Interviewer: The target is the eukaryotic protein 6565_t:CDS:1, with this sequence: MASQHVPFDPPAFLSLLIGASLVSFELYLDLFPEYQPPPVAALREFVGPDVCRGITYFVIVVHSLETLYVVKVLRSRGESDWKNILMWVVASLCLGLFGTYKLFKKTEDKTKKVE

The starting design is a 72-residue minibinder: SPERERLERELDALEEAMLEQPTELVDEIFDAAAQGEPPEEARPRLIRAFAELAINEIRLFAVAAELEEADD

Here is the predicted structure of the unmutated complex.
């Protein structure tokens, strides 16, 4: 019997905080040069605008591909609760597999109780 | 299954590296800037460090896919 529900299992809070902060700051650094105080603008120039753009492109493309894969996996496991799928999707778009890697790990407590 | 346990350890190791490596890169950027290192000397090193992060993200994806296939 296929599972009907794959509950969202977030990564550790510290991992979420660090990952979300880094992704958010990098996107800010590349996409919003007009809203940067002088030390931030200097940091952007030190790293290089082209380097910032390359990182942004990598993040967007890879996170999008990973999110499509996460949706495919959730659907193939029988998940139909759109709210739960949305939580996995948001985590994947924001953090990639860093936010969703637990989907691929064994859920020991639940698995052992059912079996 | 010993294979699944190995893949899960690899996933955990990659997740840990994906937490540590970006913070190390940020520290290196700030240190280079604070020392006044010329950007043309620092940037190739910074690009290389990012490439290592990108490779680890791709590895994480590959390991996750192997785990999904092994579990089905």
């Amino acid at each position: 019997m296929a599972s009907q529900h794959v509950p969202f299992d977030p990564p550790a809070f510290l991992s979420l905080l660090i990952g979300a902060s880094l992704v958010s700051f990098e996107l800010y650094l590349d996409l919003f040069p007009e809203y940067q105080p002088p030390p931030v603008a200097a940091l952007r120039e030190f790293v290089g605008p082209d380097v910032c753009r390359g990182i942004t492109y990598f993040v967007i493309v890879v996170h999008s591909l990973e999110t499509l894969y996460v949706v495919k996996v959730l659907r193939s496991r029988g998940e139909s609760d759109w709210k739960n799928i949305l939580m996995w999707v948001v985590a994947s778009l924001c953090l990639g597999l860093f936010g969703t890697y637990k989907l691929f790990k064994k859920t020991e407590d639940k698995t052992k109780k059912v079996e | 299954s010993p294979e699944r346990e190995r893949l899960e350890r690899e996933l955990d190791a990659l997740e840990e590296a994906m937490l540590e490596q970006p913070t190390e890169l940020v520290d290196e950027i700030f240190d280079a800037a604070a020392q006044g290192e010329p950007p043309e000397e620092a940037r190739p090193r910074l690009i290389r460090a990012f490439a290592e992060l990108a490779i680890n993200e791709i590895r994480l994806f590959a390991v996750a896919a192997e785990l999904e296939e092994a579990d089905d």

Where do they meet?

Designer: The binder's two helices lie against a mostly helical, largely hydrophobic surface. It includes the target's Phe46, Phe58, Tyr69, Phe98 and Phe104, along with charged residues such as Glu66, Arg77 and Lys105. All structures and binding effects here are computed, not measured.

Interviewer: How does predicted affinity change with Ala64Ser in the binder?

Designer: Predicted affinity falls. Position 64, in the second helix, rests against the target's Phe104 with either side chain. Serine probably pays a price for putting a hydroxyl in a hydrophobic contact. Alanine stays.

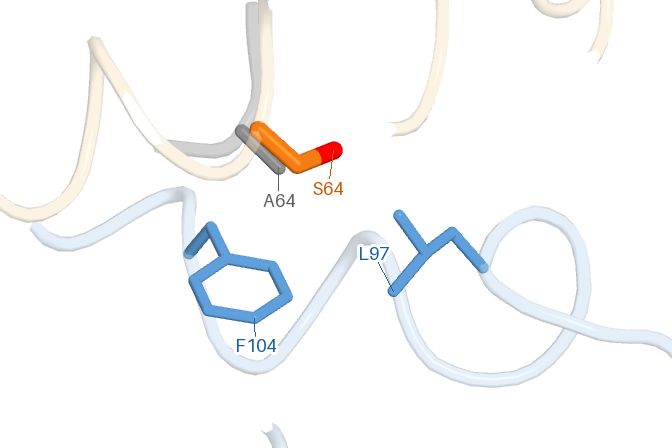
Ala64Ser beside the target's Leu97 and Phe104, with the old side chain gray, the new one orange and target residues blue. Only one of the repeated predictions is pictured each time, with dashes for its possible hydrogen bonds; a bond that most other predictions lack is treated as absent in the text.

Interviewer: Will the target be bound less tightly after Ile47Glu and Phe61Pro?

Designer: Yes, far less tightly, by prediction, so both are dropped. In the second helix, Ile47 normally meets the target's Val51, and Phe61 meets its Glu66, Tyr69 and Leu97. The variant cannot be placed reliably. A charge at a greasy contact and a proline in a helix are both plausible causes.

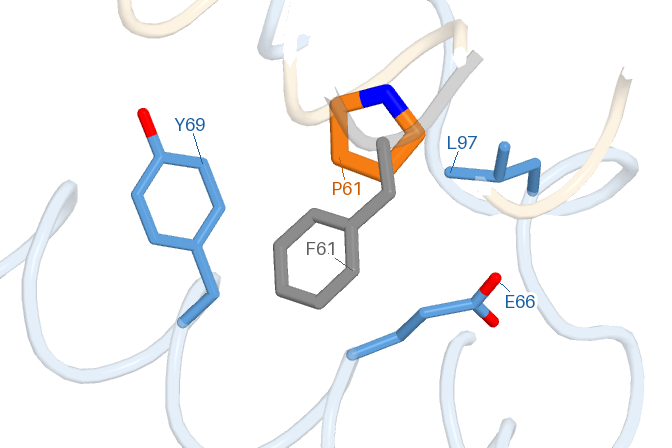
Phe61Pro with the target's Glu66, Tyr69 and Leu97.

Interviewer: Would a variant with Glu57Val and Phe61Val bind more weakly than the best design so far, or more strongly?

Designer: More weakly, the prediction says, and neither edit is kept. The binder's Glu57 touches the target's Phe58 and Val62 and sits near the like charge of its Glu66. Any relief from removing that charge may be outweighed by losing the ring at 61, but the pose is uncertain and the effects cannot be separated.

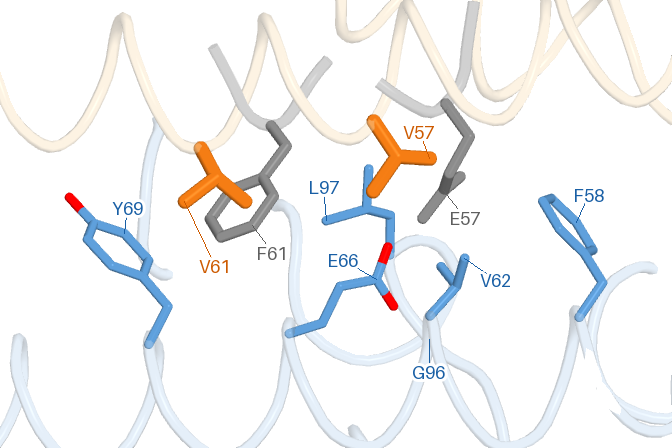
Glu57Val and Phe61Val with the target's Phe58, Val62, Glu66, Tyr69 and Leu97.

Interviewer: Is Ala32Met with Ala64Pro bad news for binding?

Designer: Yes, it is predicted to be bad news. The binder's Ala32 lies against the target's Phe46, and Ala64 against the target's Phe104. With no dependable pose for the variant, I can only suggest that methionine crowds its neighbor or proline disturbs the second helix. The starting design stands.

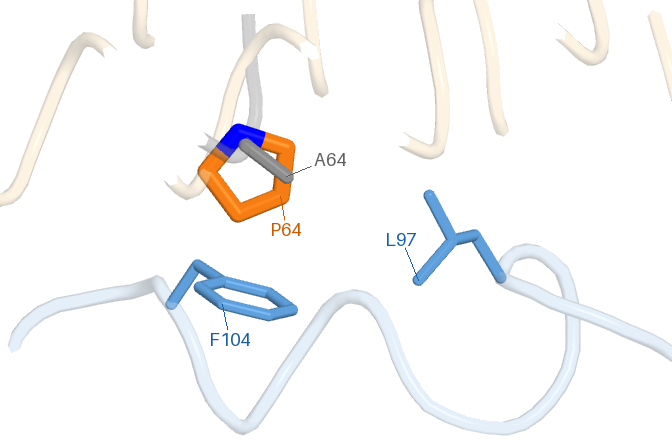
Ala64Pro laid onto the earlier design's pose, with the target's Leu97 and Phe104.

Interviewer: Do Glu15Asp and Phe30Leu undermine what the design already does well?

Designer: No, they build on it in the prediction, and both carry forward. In the first helix, Asp15 stays against the target's Phe98 and Tyr101 but loses glutamate's hydrogen bond to its Ser15. Leu30 only grazes the target's Leu43, where phenylalanine makes fuller contact. These contacts do not explain the improvement.

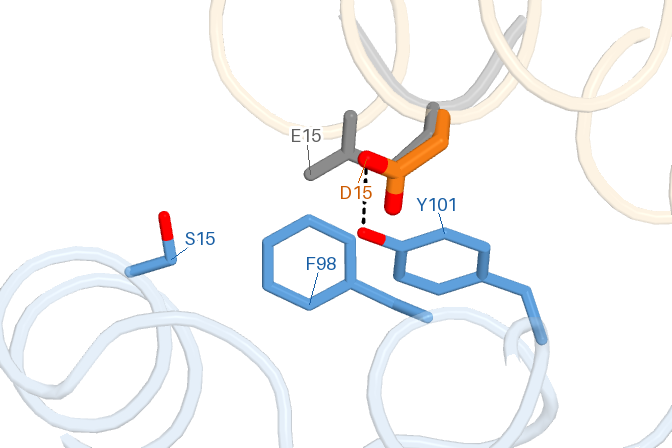
Glu15Asp with the target's Ser15, Phe98 and Tyr101.

Interviewer: Would Pro22Met, with Leu30Phe restoring the original residue, be a gain or a loss?

Designer: A predicted gain, making this the best design so far. The binder's Pro22 just brushes the target's Leu22, whereas methionine settles against that leucine, Ile18 and Phe98. The restored Phe30 makes no lasting contact. A flexible hydrophobic chain seems to suit the patch, though the edits come together and contacts shift elsewhere, including a new hydrogen bond from the binder's Glu57 to the target's Leu97 backbone.

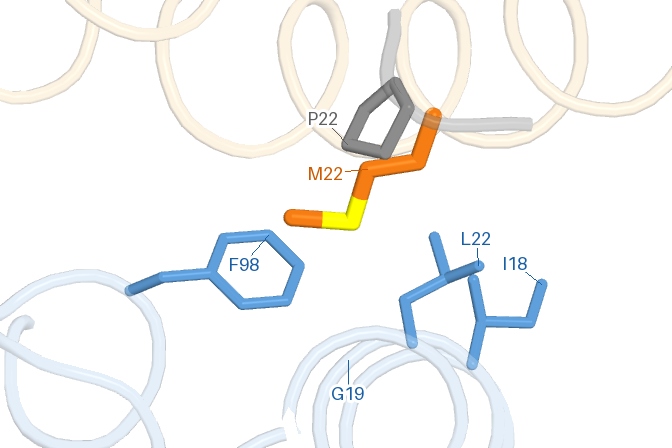
Pro22Met with the target's Ile18, Gly19, Leu22 and Phe98.

Interviewer: Describe the change in predicted affinity from Ala33Phe and Ala65Val.

Designer: Predicted affinity rises, and both edits are kept. The binder's Ala33 hardly reaches the target's Phe46, while phenylalanine contacts that ring and the neighboring Ala42 and Leu43. Position 65 meets the target's Tyr69 before and after. Broader hydrophobic burial at 33 is a likely reason, but valine may contribute.

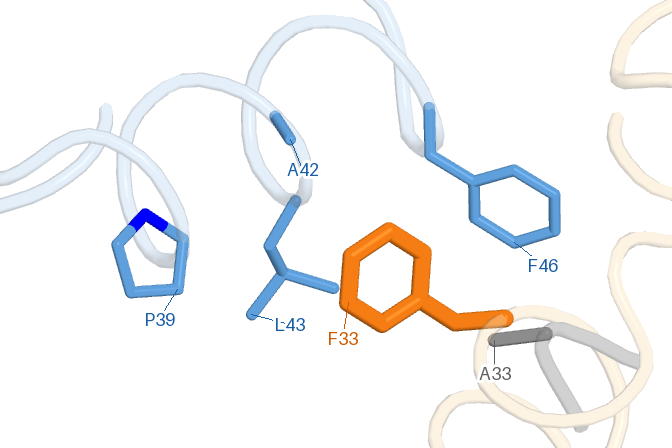
Ala33Phe with the target's Pro39, Ala42, Leu43 and Phe46.

Interviewer: Will the target be held less tightly after Met22Trp?

Designer: Yes, the modelled grip is looser. Methionine's contacts with the target's Ile18, Leu22 and Phe98 disappear, and tryptophan finds no stable replacement. The binder's Met18 also loses the target's Phe98, and its Leu19 loses the target's Ile18. The rigid ring is probably too bulky here, so methionine stays.

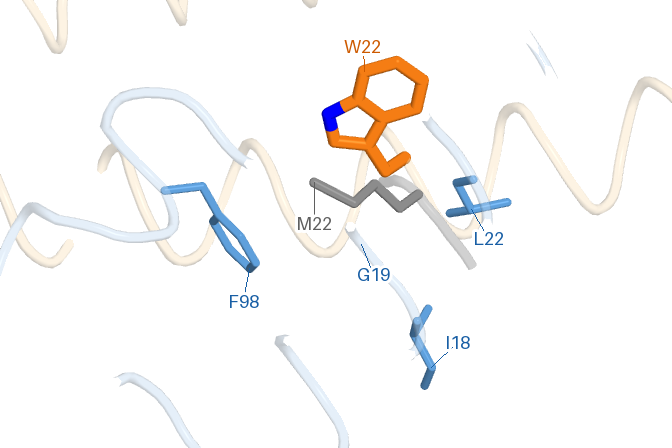
Met22Trp with the target's Ile18, Gly19, Leu22 and Phe98.

Interviewer: Would the variant with Phe33Asn and Glu68Lys be a weaker or stronger binder?

Designer: Weaker, as computed, and both edits are discarded. Asn33 gives up phenylalanine's hydrophobic patch and only skims the target's Phe46. Lys68 still touches the target's Val73 and Phe104 and adds its Tyr69, but loses glutamate's salt bridge to its Arg77. The bridge from the binder's Asp71 to the target's Lys106 also goes. Either edit could be responsible.

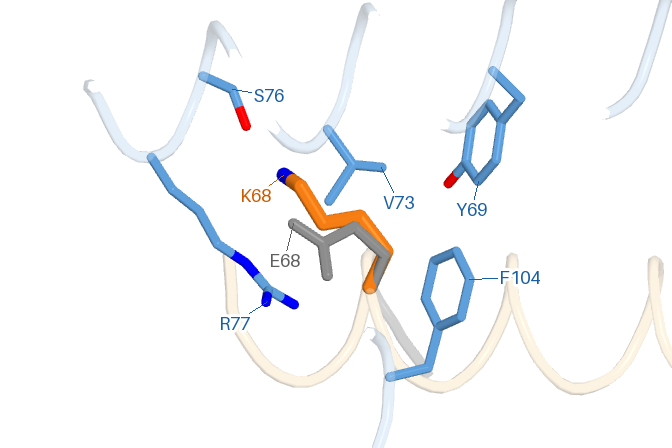
Glu68Lys with the target's Tyr69, Val73, Arg77 and Phe104.

Interviewer: Is Val65Trp bad news for binding?

Designer: Neither good nor bad, by prediction. Both side chains lean on the target's Tyr69, and the larger one gains no partner. Elsewhere, a like-charge pairing disappears, but so does some hydrophobic packing along the second helix. Extra bulk appears to buy nothing, and valine remains.

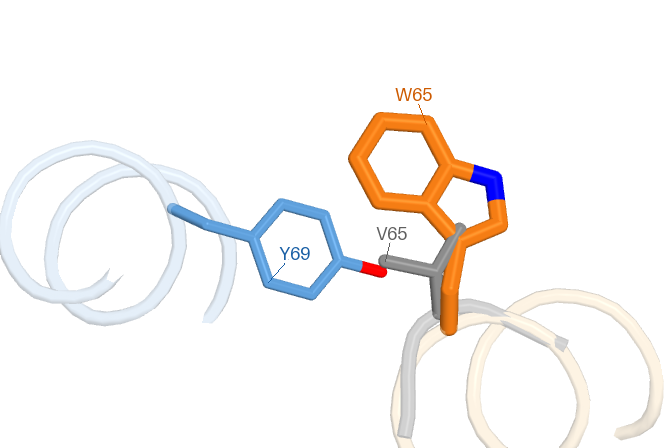
Val65Trp with the target's Tyr69.

Interviewer: Does Asp15His undermine the best design so far?

Designer: No, it improves predicted binding and carries forward. At this stage, the binder's Asp15 touches the target's Phe98 and Tyr101 and hydrogen bonds to that tyrosine. Histidine stays against both rings and instead hydrogen bonds to the target's Ser15 and Phe98 backbone. A polar ring plausibly suits a spot offering both aromatic neighbors and hydrogen-bond partners.

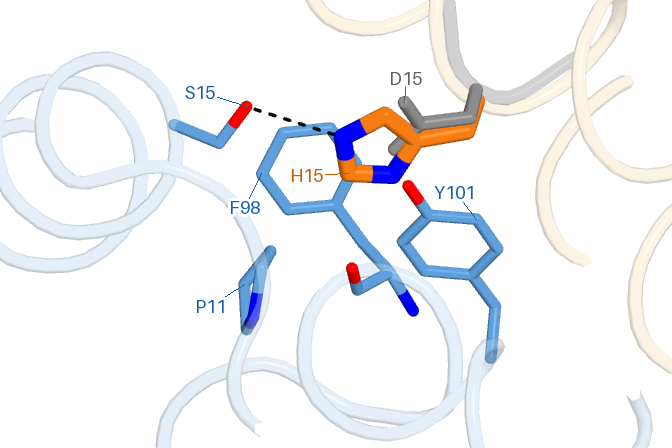
Asp15His with the target's Pro11, Ser15, Phe98 and Tyr101.

Interviewer: Would Leu19Ala with Thr23Ile be a gain or a loss?

Designer: Neither one in the prediction, so they are not adopted. Shortening the binder's Leu19 loses the target's Ile18 but keeps its Phe98, while position 23 touches that same isoleucine with either side chain. The greasier residue at 23 may offset the loss, or both edits may matter little.

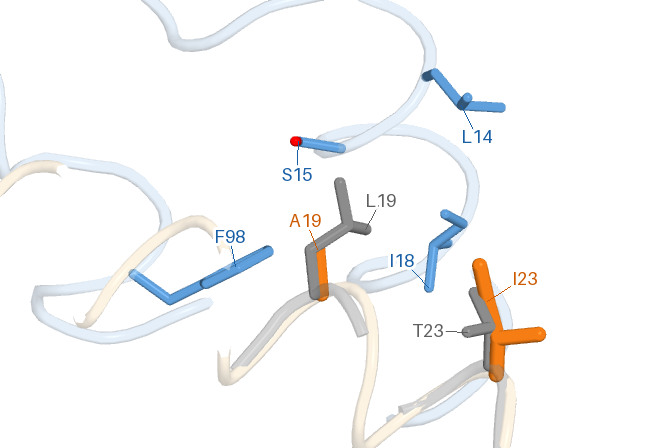
Leu19Ala and Thr23Ile with the target's Leu14, Ser15, Ile18 and Phe98.

Interviewer: What happens to predicted affinity with Asp12Thr and Met18Ser?

Designer: Predicted affinity holds steady. At binder position 12, a hydrogen bond replaces the salt bridge to the target's Lys105. Serine at 18 still touches the target's Phe98, as methionine does. Keeping both partners may be enough, but the design stays unchanged.

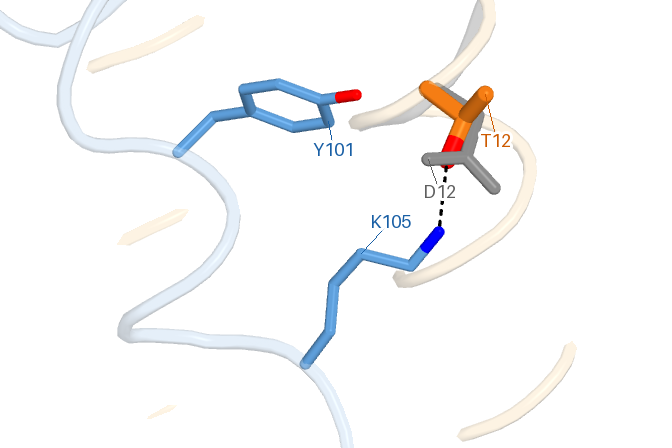
Asp12Thr with the target's Tyr101 and Lys105.

Interviewer: Will binding be less tight after Leu11Tyr and Ala64Pro?

Designer: Yes, it is predicted to be far less tight, and neither is kept. The binder's Leu11 contacts the target's Tyr101 and Lys105, whereas tyrosine retains only the former. Pro64, like alanine, touches the target's Phe104, but proline cannot donate a backbone hydrogen bond and may distort the helix. The binder's His15 also loses its bond to the target's Phe98 backbone. Both variants containing Ala64Pro fare worse, though neither isolates it.

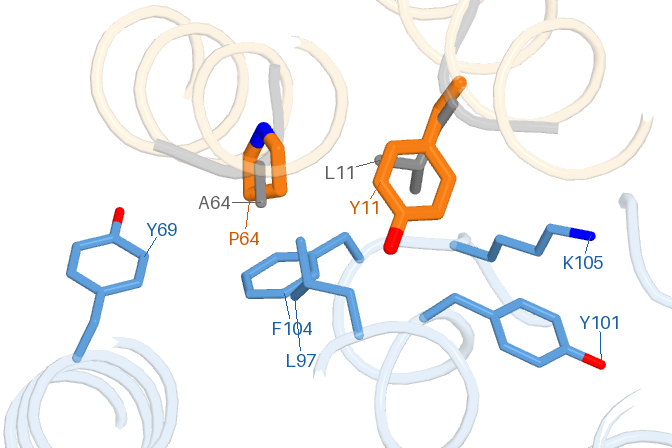
Leu11Tyr and Ala64Pro with the target's Leu97, Tyr101, Phe104 and Lys105.

Interviewer: Would a variant with Pro39Ala and Leu46Tyr bind more weakly or more strongly?

Designer: Probably neither, as the predictions are roughly equal. Binder position 39 touches the target's Phe46 either way. The binder's Leu46 scarcely reaches that residue, while tyrosine hydrogen bonds to the backbone of the target's Phe46 and Val47 and rests on that valine. The binder's Arg43 loses its own packing there, so this may be an even trade. The edits are left out.

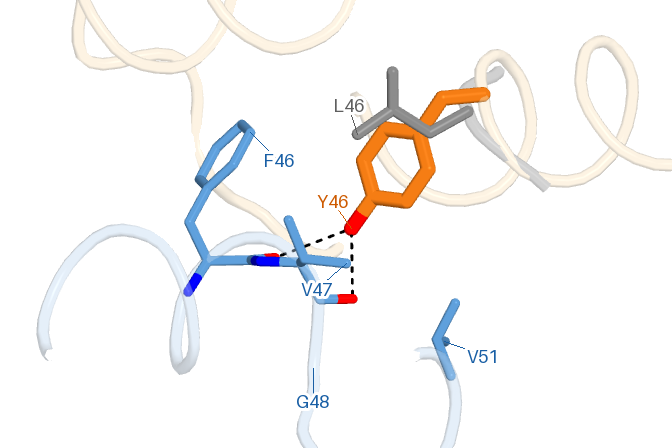
Leu46Tyr with the target's Phe46, Val47, Gly48 and Val51.

Interviewer: Is Glu8Gln bad news for binding?

Designer: No, it is expected to make little difference. Glutamine keeps glutamate's contact with the target's Lys105 but lacks the hydrogen bond to its Lys106 backbone. The binder's Asp71 also loses its salt bridge to Lys106, suggesting these links contribute little. Glutamate stays.

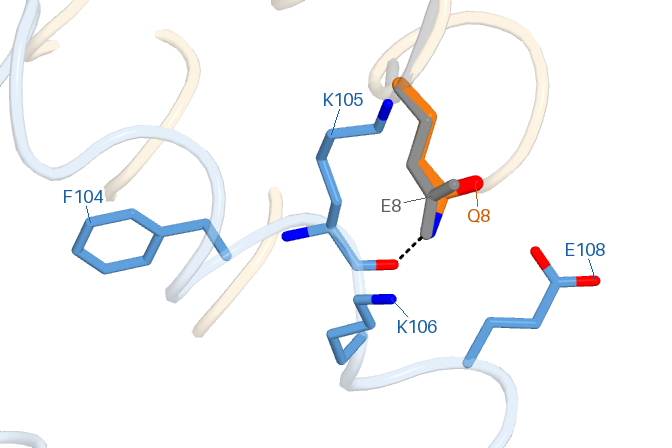
Glu8Gln with the target's Phe104, Lys105, Lys106 and Glu108.

Interviewer: Which design is best overall?

Designer: The one carrying Glu15His, Pro22Met, Ala33Phe and Ala65Val relative to the start. It is predicted to bind far better than the starting design, with a confidently modelled interface. Its sequence is: SPERERLERELDALHEAMLEQMTELVDEIFDAFAQGEPPEEARPRLIRAFAELAINEIRLFAVAVELEEADD

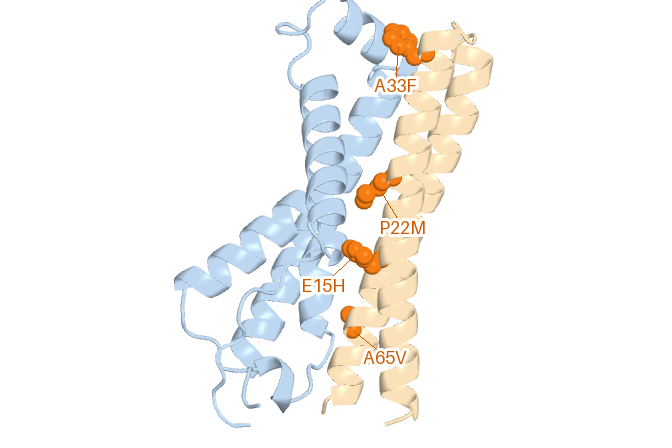
The final complex, with the target pale blue, the binder pale orange and side chains that differ from the start as orange spheres.

Interviewer: What does this target want from a binder?

Designer: The predictions favor well-fitted hydrophobic side chains on intact helices. On the binder's first helix, that means histidine at 15 for the target's Ser15, Phe98 and Tyr101, flexible methionine at 22 for its Ile18 and Leu22, and phenylalanine at 33 for the patch around its Phe46. On the second, they favor alanine at 64 against the target's Phe104. They also lean toward keeping isoleucine at 47, phenylalanine at 61 and glutamate at 68 opposite the target's Arg77, though the evidence there, as at 33, comes from paired edits.

Binder positions 8, 12, 18, 19, 23, 39 and 46 tolerate the edits tried, and 65 accepts valine or tryptophan. The predictions argue against tryptophan at 22 and serine at 64, and less directly against proline at 61 or 64, polar replacements at 33 or 47, and a positive charge at 68.